The target was the Mop domain-containing protein from Campylobacter, possibly a single domain of it: MIRAKIVGILTKDDVSLFELKGLNLEANLFMLVLNEASKFALDDEIDLGFKSSDVILAKDKLSNSSLENELKCVIEAINFGEILSVISLKCGEIYFEAIISNHALKTMNIGENDEVFAYIKSTSIHISTQK

The starting binder was this nanobody, numbered sequentially along the chain: EVQLVESGGGVVQPGGSLRLSCAASGFTFSDANMYWYRQAAGIERELIASIYSMDYIKYVDSVKGRFTISRDNSENTMYLQMNSLRAEDTGLYYCTASEVIPGLRPSRWEKYWGQGTLVTVSS

A model of the two together, with the target as the first chain:
Amino acid sequence: MIRAKIVGILTKDDVSLFELKGLNLEANLFMLVLNEASKFALDDEIDLGFKSSDVILAKDKLSNSSLENELKCVIEAINFGEILSVISLKCGEIYFEAIISNHALKTMNIGENDEVFAYIKSTSIHISTQK
Amino acid sequence: EVQLVESGGGVVQPGGSLRLSCAASGFTFSDANMYWYRQAAGIERELIASIYSMDYIKYVDSVKGRFTISRDNSENTMYLQMNSLRAEDTGLYYCTASEVIPGLRPSRWEKYWGQGTLVTVSS
Repeated sequence: MIRAKIVGILTKDDVSLFELKGLNLEANLFMLVLNEASKFALDDEIDLGFKSSDVILAKDKLSNSSLENELKCVIEAINFGEILSVISLKCGEIYFEAIISNHALKTMNIGENDEVFAYIKSTSIHISTQK
Repeated sequence: EVQLVESGGGVVQPGGSLRLSCAASGFTFSDANMYWYRQAAGIERELIASIYSMDYIKYVDSVKGRFTISRDNSENTMYLQMNSLRAEDTGLYYCTASEVIPGLRPSRWEKYWGQGTLVTVSS
């Protein structure tokens, strides 16, 4: 869960693109919102969430991609399963998980203490209603 | 009571071999991720090998191809076979374990450390 401030709203019809300033993050985040933008205003603080299954990991920083949300992380722990593994990630004071196949895990050759980049699509970020 | 007891350290010439053992007790060994760290004098401890299952093992580049980590769940023991030893491999070698606790954040998982076994590669 990421605490962020709305610093931009671009709306056309029922679709809005929010630009978000995350607490202690260097780069801004982007979220696509359907039909709910009128409930929010610039400078509002909101909590962001996303599913662990929607987190994409890369060993190196991606370029020229449509993945608009990037977090530089360290792998804190791995819960190694039979087919899938849960990767626990730390980005500054932000903690979250990624679920990836064991095939991908082995191919990437990543483990505890490695630095990785986590990517989340702007369509995969949601507003948490924790208020 | 949790214990991790390393053994097998010693003095060896460059190019030689050592096999380290880590005997574990007091936790469910098969549910734990197991690790070898080493610490050279004046340097922070370095994670050098990880074993998450018999099918997934991770090494740092400096030991890949020379060191082999393994585990025997029936004996609650982890091993590190060290071949082609170099002077830079000299240090204190620690066995560590991270017991996965479902429903808790990894910062809340139990982490255990041995006392270390000394490896000296003398030229």

The structures and effects on binding below were computed rather than measured, each outcome reflecting how favorably a predicted interface was judged.

The first mutant, D55G in CDR2, was a far poorer predicted binder than the starting design, which remained the template. Asp55 had only grazed target Lys106, yet with glycine the nanobody could not be placed reliably. So small a contact hardly explained the loss, and added loop flexibility may have mattered more.

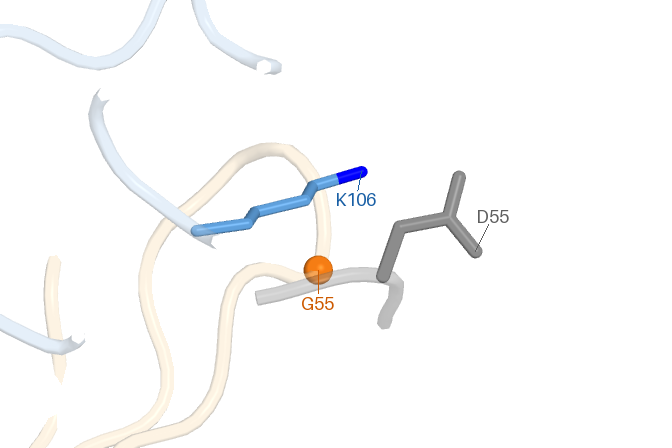
D55G is overlaid on the template's pose near target Lys106, with the old side chain gray, the new residue orange and the target blue. In every panel, a dashed line is a polar contact in that particular model; the text follows the consensus of the predictions, so the two can differ.

Y52I, also in CDR2, sent computed binding sharply down. Tyr52 had rested against target Ile78 and Phe80 and hydrogen-bonded to the backbone of Glu112. The shorter isoleucine, with neither ring nor hydroxyl, probably could not do both jobs, and the mutant had no well-defined binding mode.

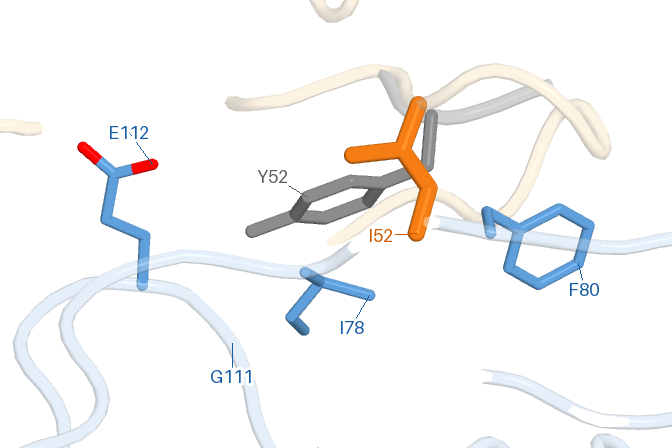
Y52I is overlaid on the template's pose beside target Ile78, Phe80, Gly111 and Glu112.

The CDR3 swap V100R was predicted to improve binding, and this mutant became the template. Val100 had packed against target Asn79, which arginine only brushed, so the benefit seemed to arise elsewhere. Binder Tyr37 and Ser98 gained hydrogen bonds to target Asn113 and Glu112, respectively. Binder Pro106 left target Glu76, Ala77 and Ser88 and met Tyr95, suggesting that the loop had settled differently.

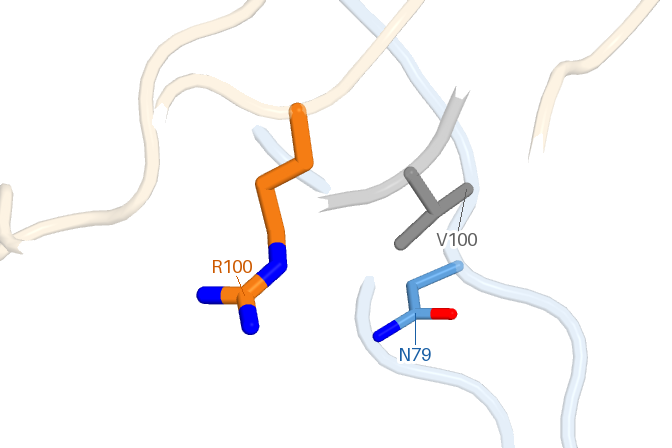
V100R is shown with target Asn79.

P106T, further along CDR3, was predicted to destabilize the complex greatly. Pro106 had lain against target Tyr95, Phe96 and Glu97, whereas threonine made no lasting contact. Binder Ser107 lost its hydrogen bonds to target Glu97, and Ser98 its bond to Glu112, although Arg100 now packed against Asn79. The rigid proline ring probably both fitted this stretch of target strand and positioned its neighbor.

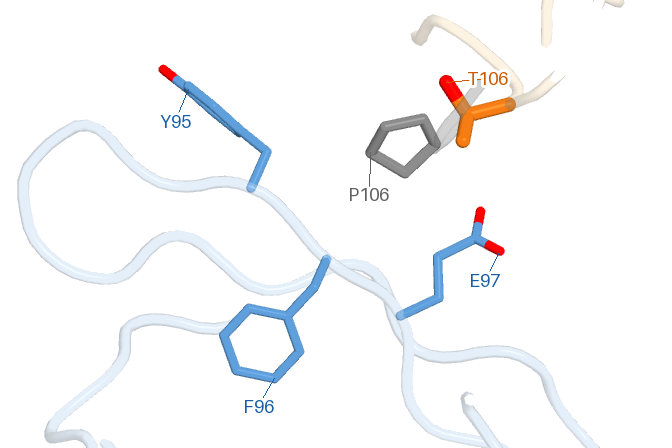
P106T is shown with target Tyr95, Phe96 and Glu97.

With S98M in CDR3, computed binding went down. Serine's hydrogen bond to target Glu112 gave way to methionine packing against Ala77, and binder Pro106 lost touch with target Phe96. A nonpolar contact was apparently a poor trade for a polar partner to the acidic side chain.

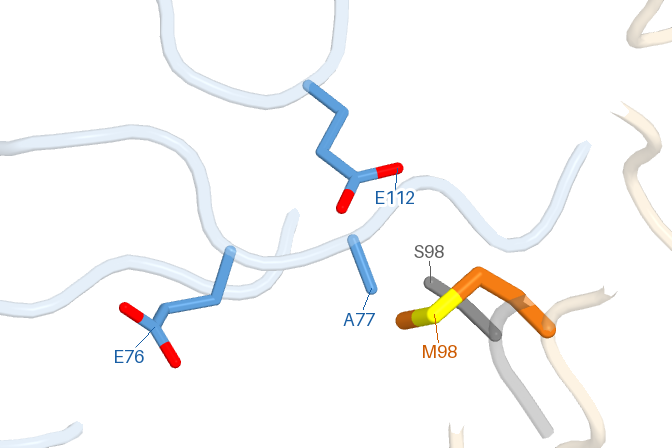
S98M is shown among target Glu76, Ala77 and Glu112.

The CDR1 mutant N33L was a much poorer predicted binder. Asn33 had hydrogen-bonded to the backbone of Ile78, in a target strand, and with leucine no dependable arrangement of the complex emerged. Leucine is similar in size but has no amide, which pointed to the hydrogen bond as the important feature.

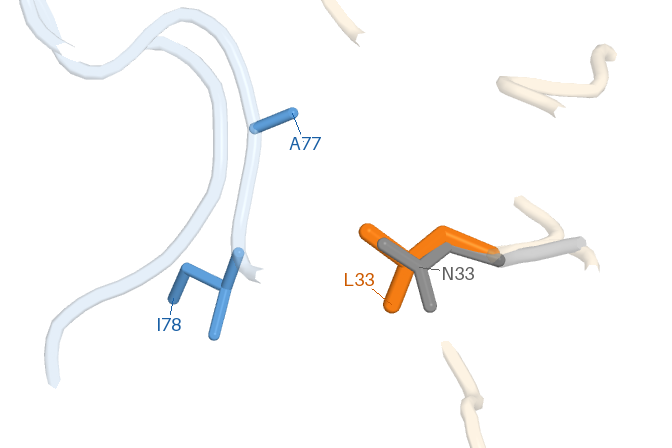
N33L is superimposed on the template's pose near target Ala77 and Ile78.

Y56D in CDR2 was predicted to impair binding severely. Tyr56 had nestled against target Phe80 and the helix residues Leu105 and Lys106, while hydrogen-bonding to the backbone of Ile110. The mutant's position on the target was uncertain. A short, charged aspartate presumably could not cover this largely nonpolar patch, even with a lysine nearby.

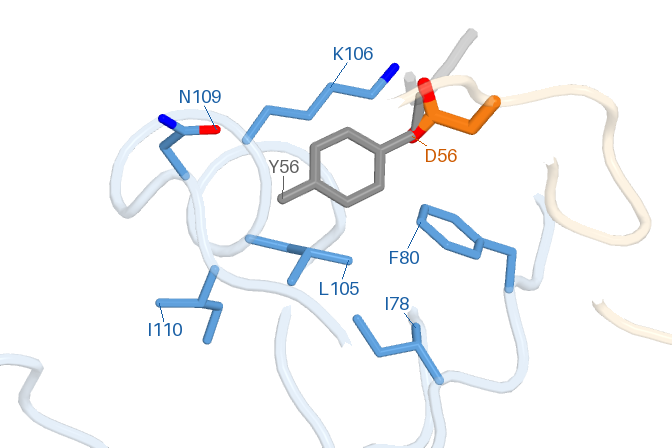
Y56D is shown with target residues including Phe80, Leu105, Lys106 and Ile110.

E99V in CDR3 gave a better predicted binder and joined V100R in the template. Neither glutamate nor valine held a steady contact with the target, so the contacts did not explain the gain. Removing a negative charge near a site bearing several acidic residues may have helped, as may a change in the loop's preferred shape.

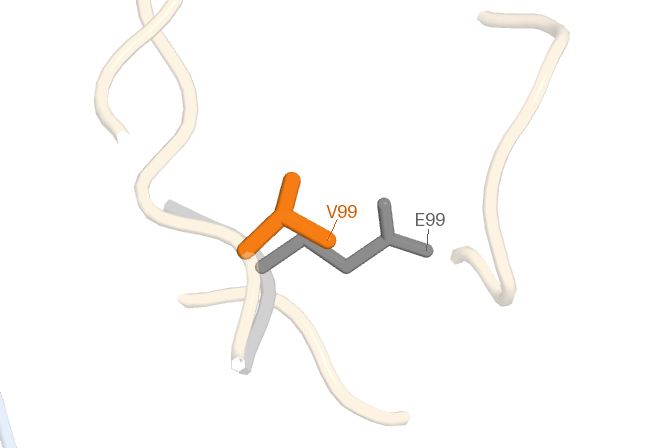
E99V is shown with no target residue close enough to be drawn.

Computed binding fell steeply with P106I. Proline had again been lying against target Tyr95, Phe96 and Glu97, and the isoleucine mutant found no convincing fit. Since both polar threonine and nonpolar isoleucine fared badly, the position seemed to depend on proline's shape and backbone constraint, though both replacements are also branched close to the backbone.

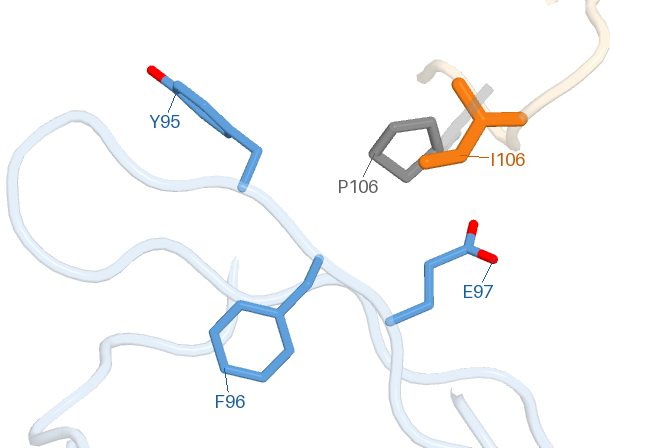
P106I appears beside target Tyr95, Phe96 and Glu97.

The CDR3 swap W109Y was predicted to destabilize the complex. Trp109 had spread across target Glu76, Ala77, Ile78 and Asn79, hydrogen-bonding to Ser88 and, through its own backbone, to Glu76. Tyrosine merely packed against Ala77 and Ser88, and binder Lys111 lost its packing against target Glu112. The smaller ring apparently could not match the indole's coverage of the strand.

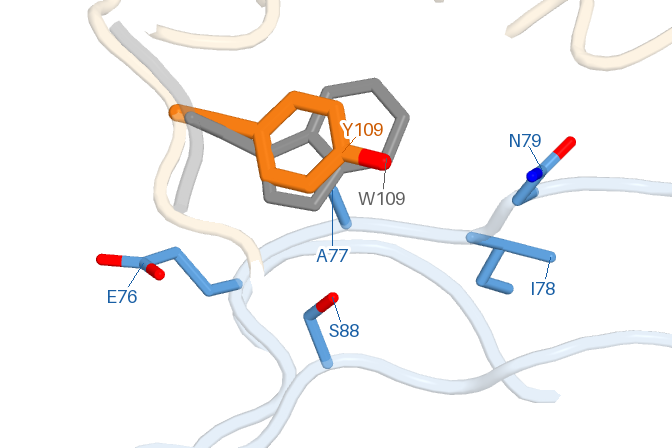
W109Y is shown with target Glu76 through Asn79 and Ser88.

S107N, in the same loop, made a far poorer predicted binder. Ser107 had hydrogen-bonded to target Glu97 through both backbone and side chain, and asparagine kept those bonds and added packing. The only contact lost was the bond from binder Trp109's backbone to target Glu76. The larger residue may have nudged the loop, but the contacts did not account for so large a drop.

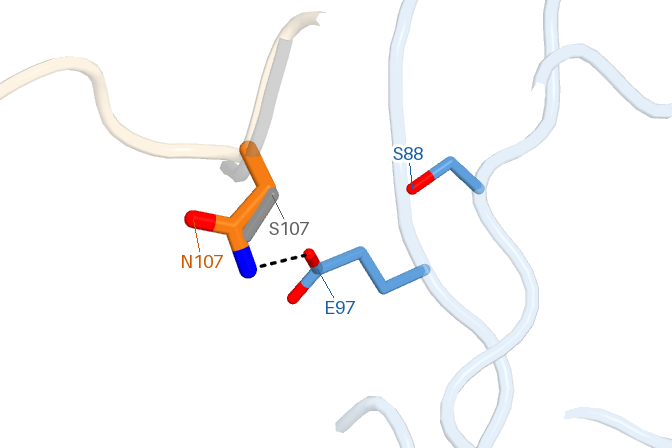
S107N is shown near target Ser88 and Glu97.

N33M was predicted to impair binding greatly. Asparagine had supplied the hydrogen bond to the backbone of target Ile78, and with methionine the nanobody's placement became unreliable. A flexible nonpolar side chain thus went the way of leucine, strengthening the inference that this site needed a polar group.

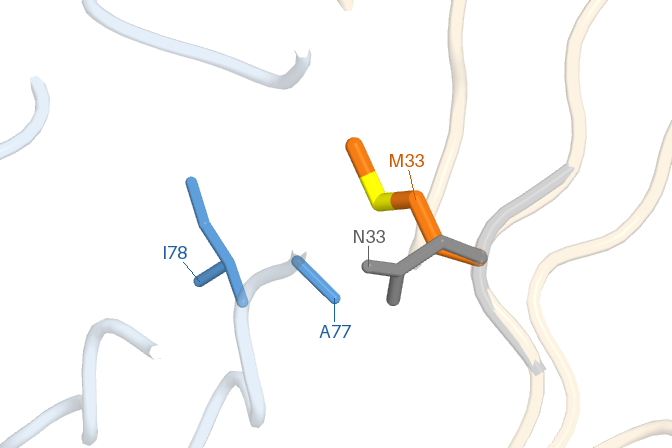
N33M is overlaid on the template's pose beside target Ala77 and Ile78.

With R100Y, computed binding dropped a long way. Arg100 had made only glancing contact with target Asn79, yet the tyrosine mutant had no clear bound arrangement. That contact offered little explanation. A bulky, rigid ring may have been harder for CDR3 to accommodate than either small valine or flexible arginine.

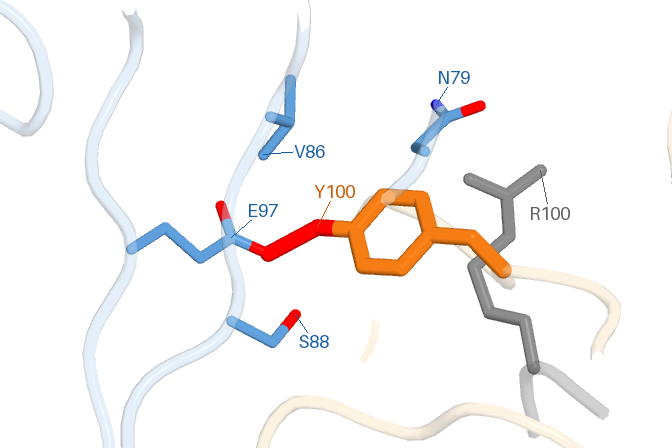
R100Y is shown with target Asn79, Val86, Ser88 and Glu97.

S53L in CDR2 was predicted to destabilize the complex strongly. Serine and leucine both touched target Phe80, but the neighboring contacts rearranged. Binder Asp55 lost its packing against Phe80 and its backbone hydrogen bond to target Lys106, while binder Met54 took over that bond and met target Glu82. Binder Tyr52 exchanged target Gly111 for Phe80. The extra bulk probably pushed the loop into a less favorable position.

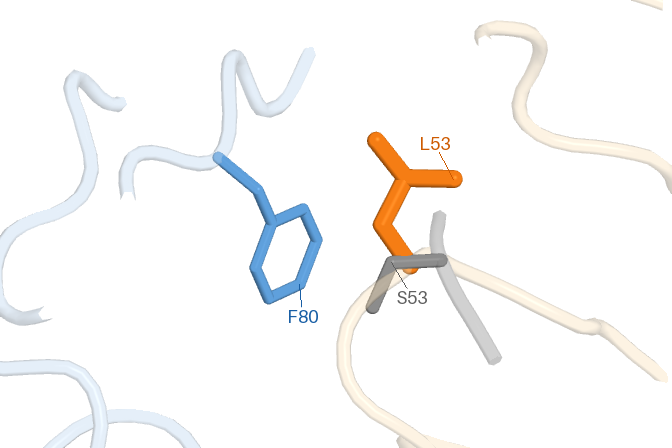
S53L appears next to target Phe80.

Computed binding went up with S98K, which was added to the template. Ser98 had by then only skimmed target Glu76 and Glu112. Lysine hydrogen-bonded to the backbone of Glu76, lay against Glu112 and formed a salt bridge with it. Framework Leu47 of the binder also gained packing against Glu112, while Lys111 lost its own and Trp109 drew away from target Ile78. Unlike methionine, lysine combined reach with a positive charge, which likely suited this acidic spot.

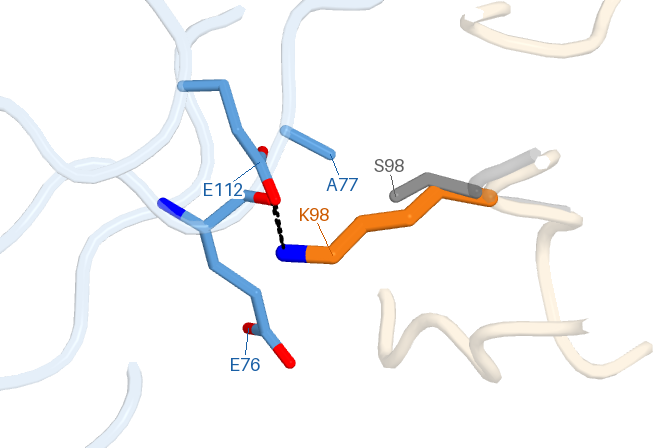
S98K is shown among target Glu76, Ala77 and Glu112.

D55G, repeated on the updated template, was a much poorer predicted binder. Here Asp55 had packed against target Phe80 and hydrogen-bonded through its backbone to Lys106, and glycine kept neither contact. Binder Ser53 also left Phe80, and Tyr56 and Lys58 lost bonds to the backbones of target Leu105 and Asn109, respectively. New packing by binder Tyr52 and Met54 against Phe80, and by Trp109 against Ile78, did not compensate. As before, glycine may have loosened CDR2.

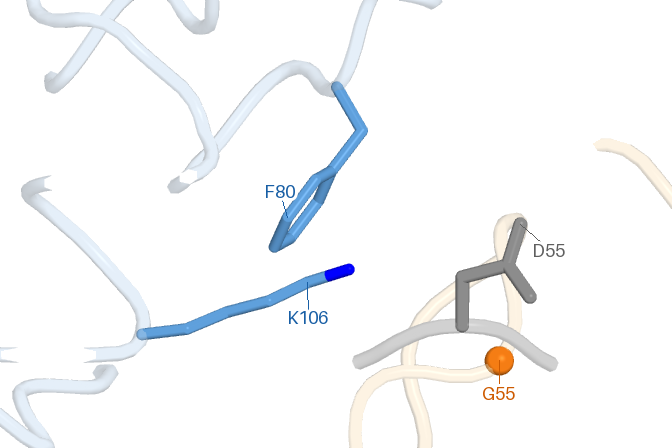
D55G is shown with target Phe80 and Lys106.

Y52W was predicted to impair binding severely. Tyr52 had leaned on target Ile78 and hydrogen-bonded to the backbone of Glu112, whereas the tryptophan mutant could not be positioned with confidence. Together with Y52I, this suggested that a nonpolar or aromatic side chain was not enough, and that tyrosine's dimensions and hydroxyl mattered.

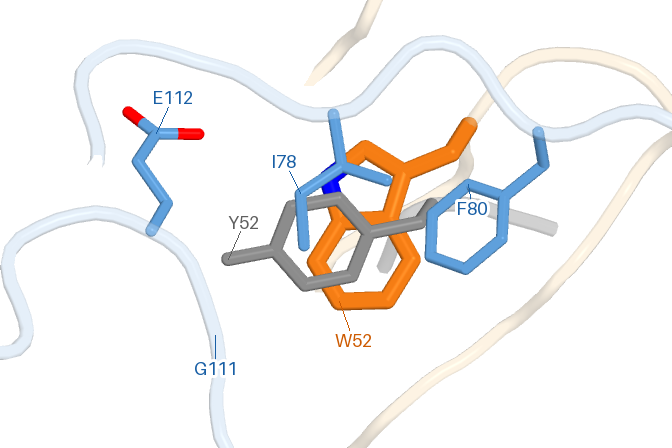
Y52W is superimposed on the template's pose with target Ile78, Phe80, Gly111 and Glu112.

The best design overall carried S98K, E99V and V100R, had a confidently modelled interface and was a far better predicted binder than the start: EVQLVESGGGVVQPGGSLRLSCAASGFTFSDANMYWYRQAAGIERELIASIYSMDYIKYVDSVKGRFTISRDNSENTMYLQMNSLRAEDTGLYYCTAKVRIPGLRPSRWEKYWGQGTLVTVSS

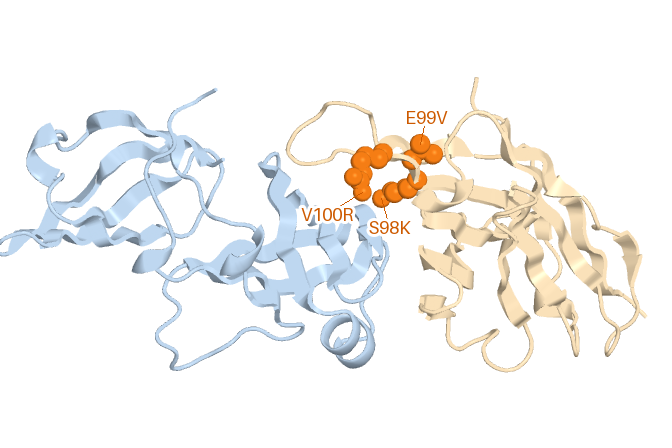
The final complex is shown with the target pale blue, the binder pale orange and the side chains that differ from the start as orange spheres.

For this target, the predictions favored a binder that combined aromatic packing with hydrogen bonds to the target's backbone. Binder Tyr52 linked target Ile78 and Glu112, Tyr56 covered Phe80 and the nearby helix, and Asn33 supplied a polar partner for the backbone of Ile78. In CDR3, the preferred residues were a rigid Pro106 against target Tyr95 to Glu97, a small Ser107 bonded to Glu97, and a broad Trp109 over Glu76 and Ala77. Target Glu112 was best met by a long, positive side chain at binder position 98, alongside binder Tyr35 and Lys111, which were never varied. Val99 and Arg100 were favored despite little or no direct contact.

The predictions argued against nonpolar replacements at binder positions 33 and 98, extra bulk at 53 and 107, glycine at 55, tyrosine at 100, and every tested replacement of Tyr52, Tyr56, Pro106 or Trp109. They favored keeping those anchoring residues and adjusting the lightly engaged positions at the start of CDR3, where each accepted swap made the binder's net charge more positive.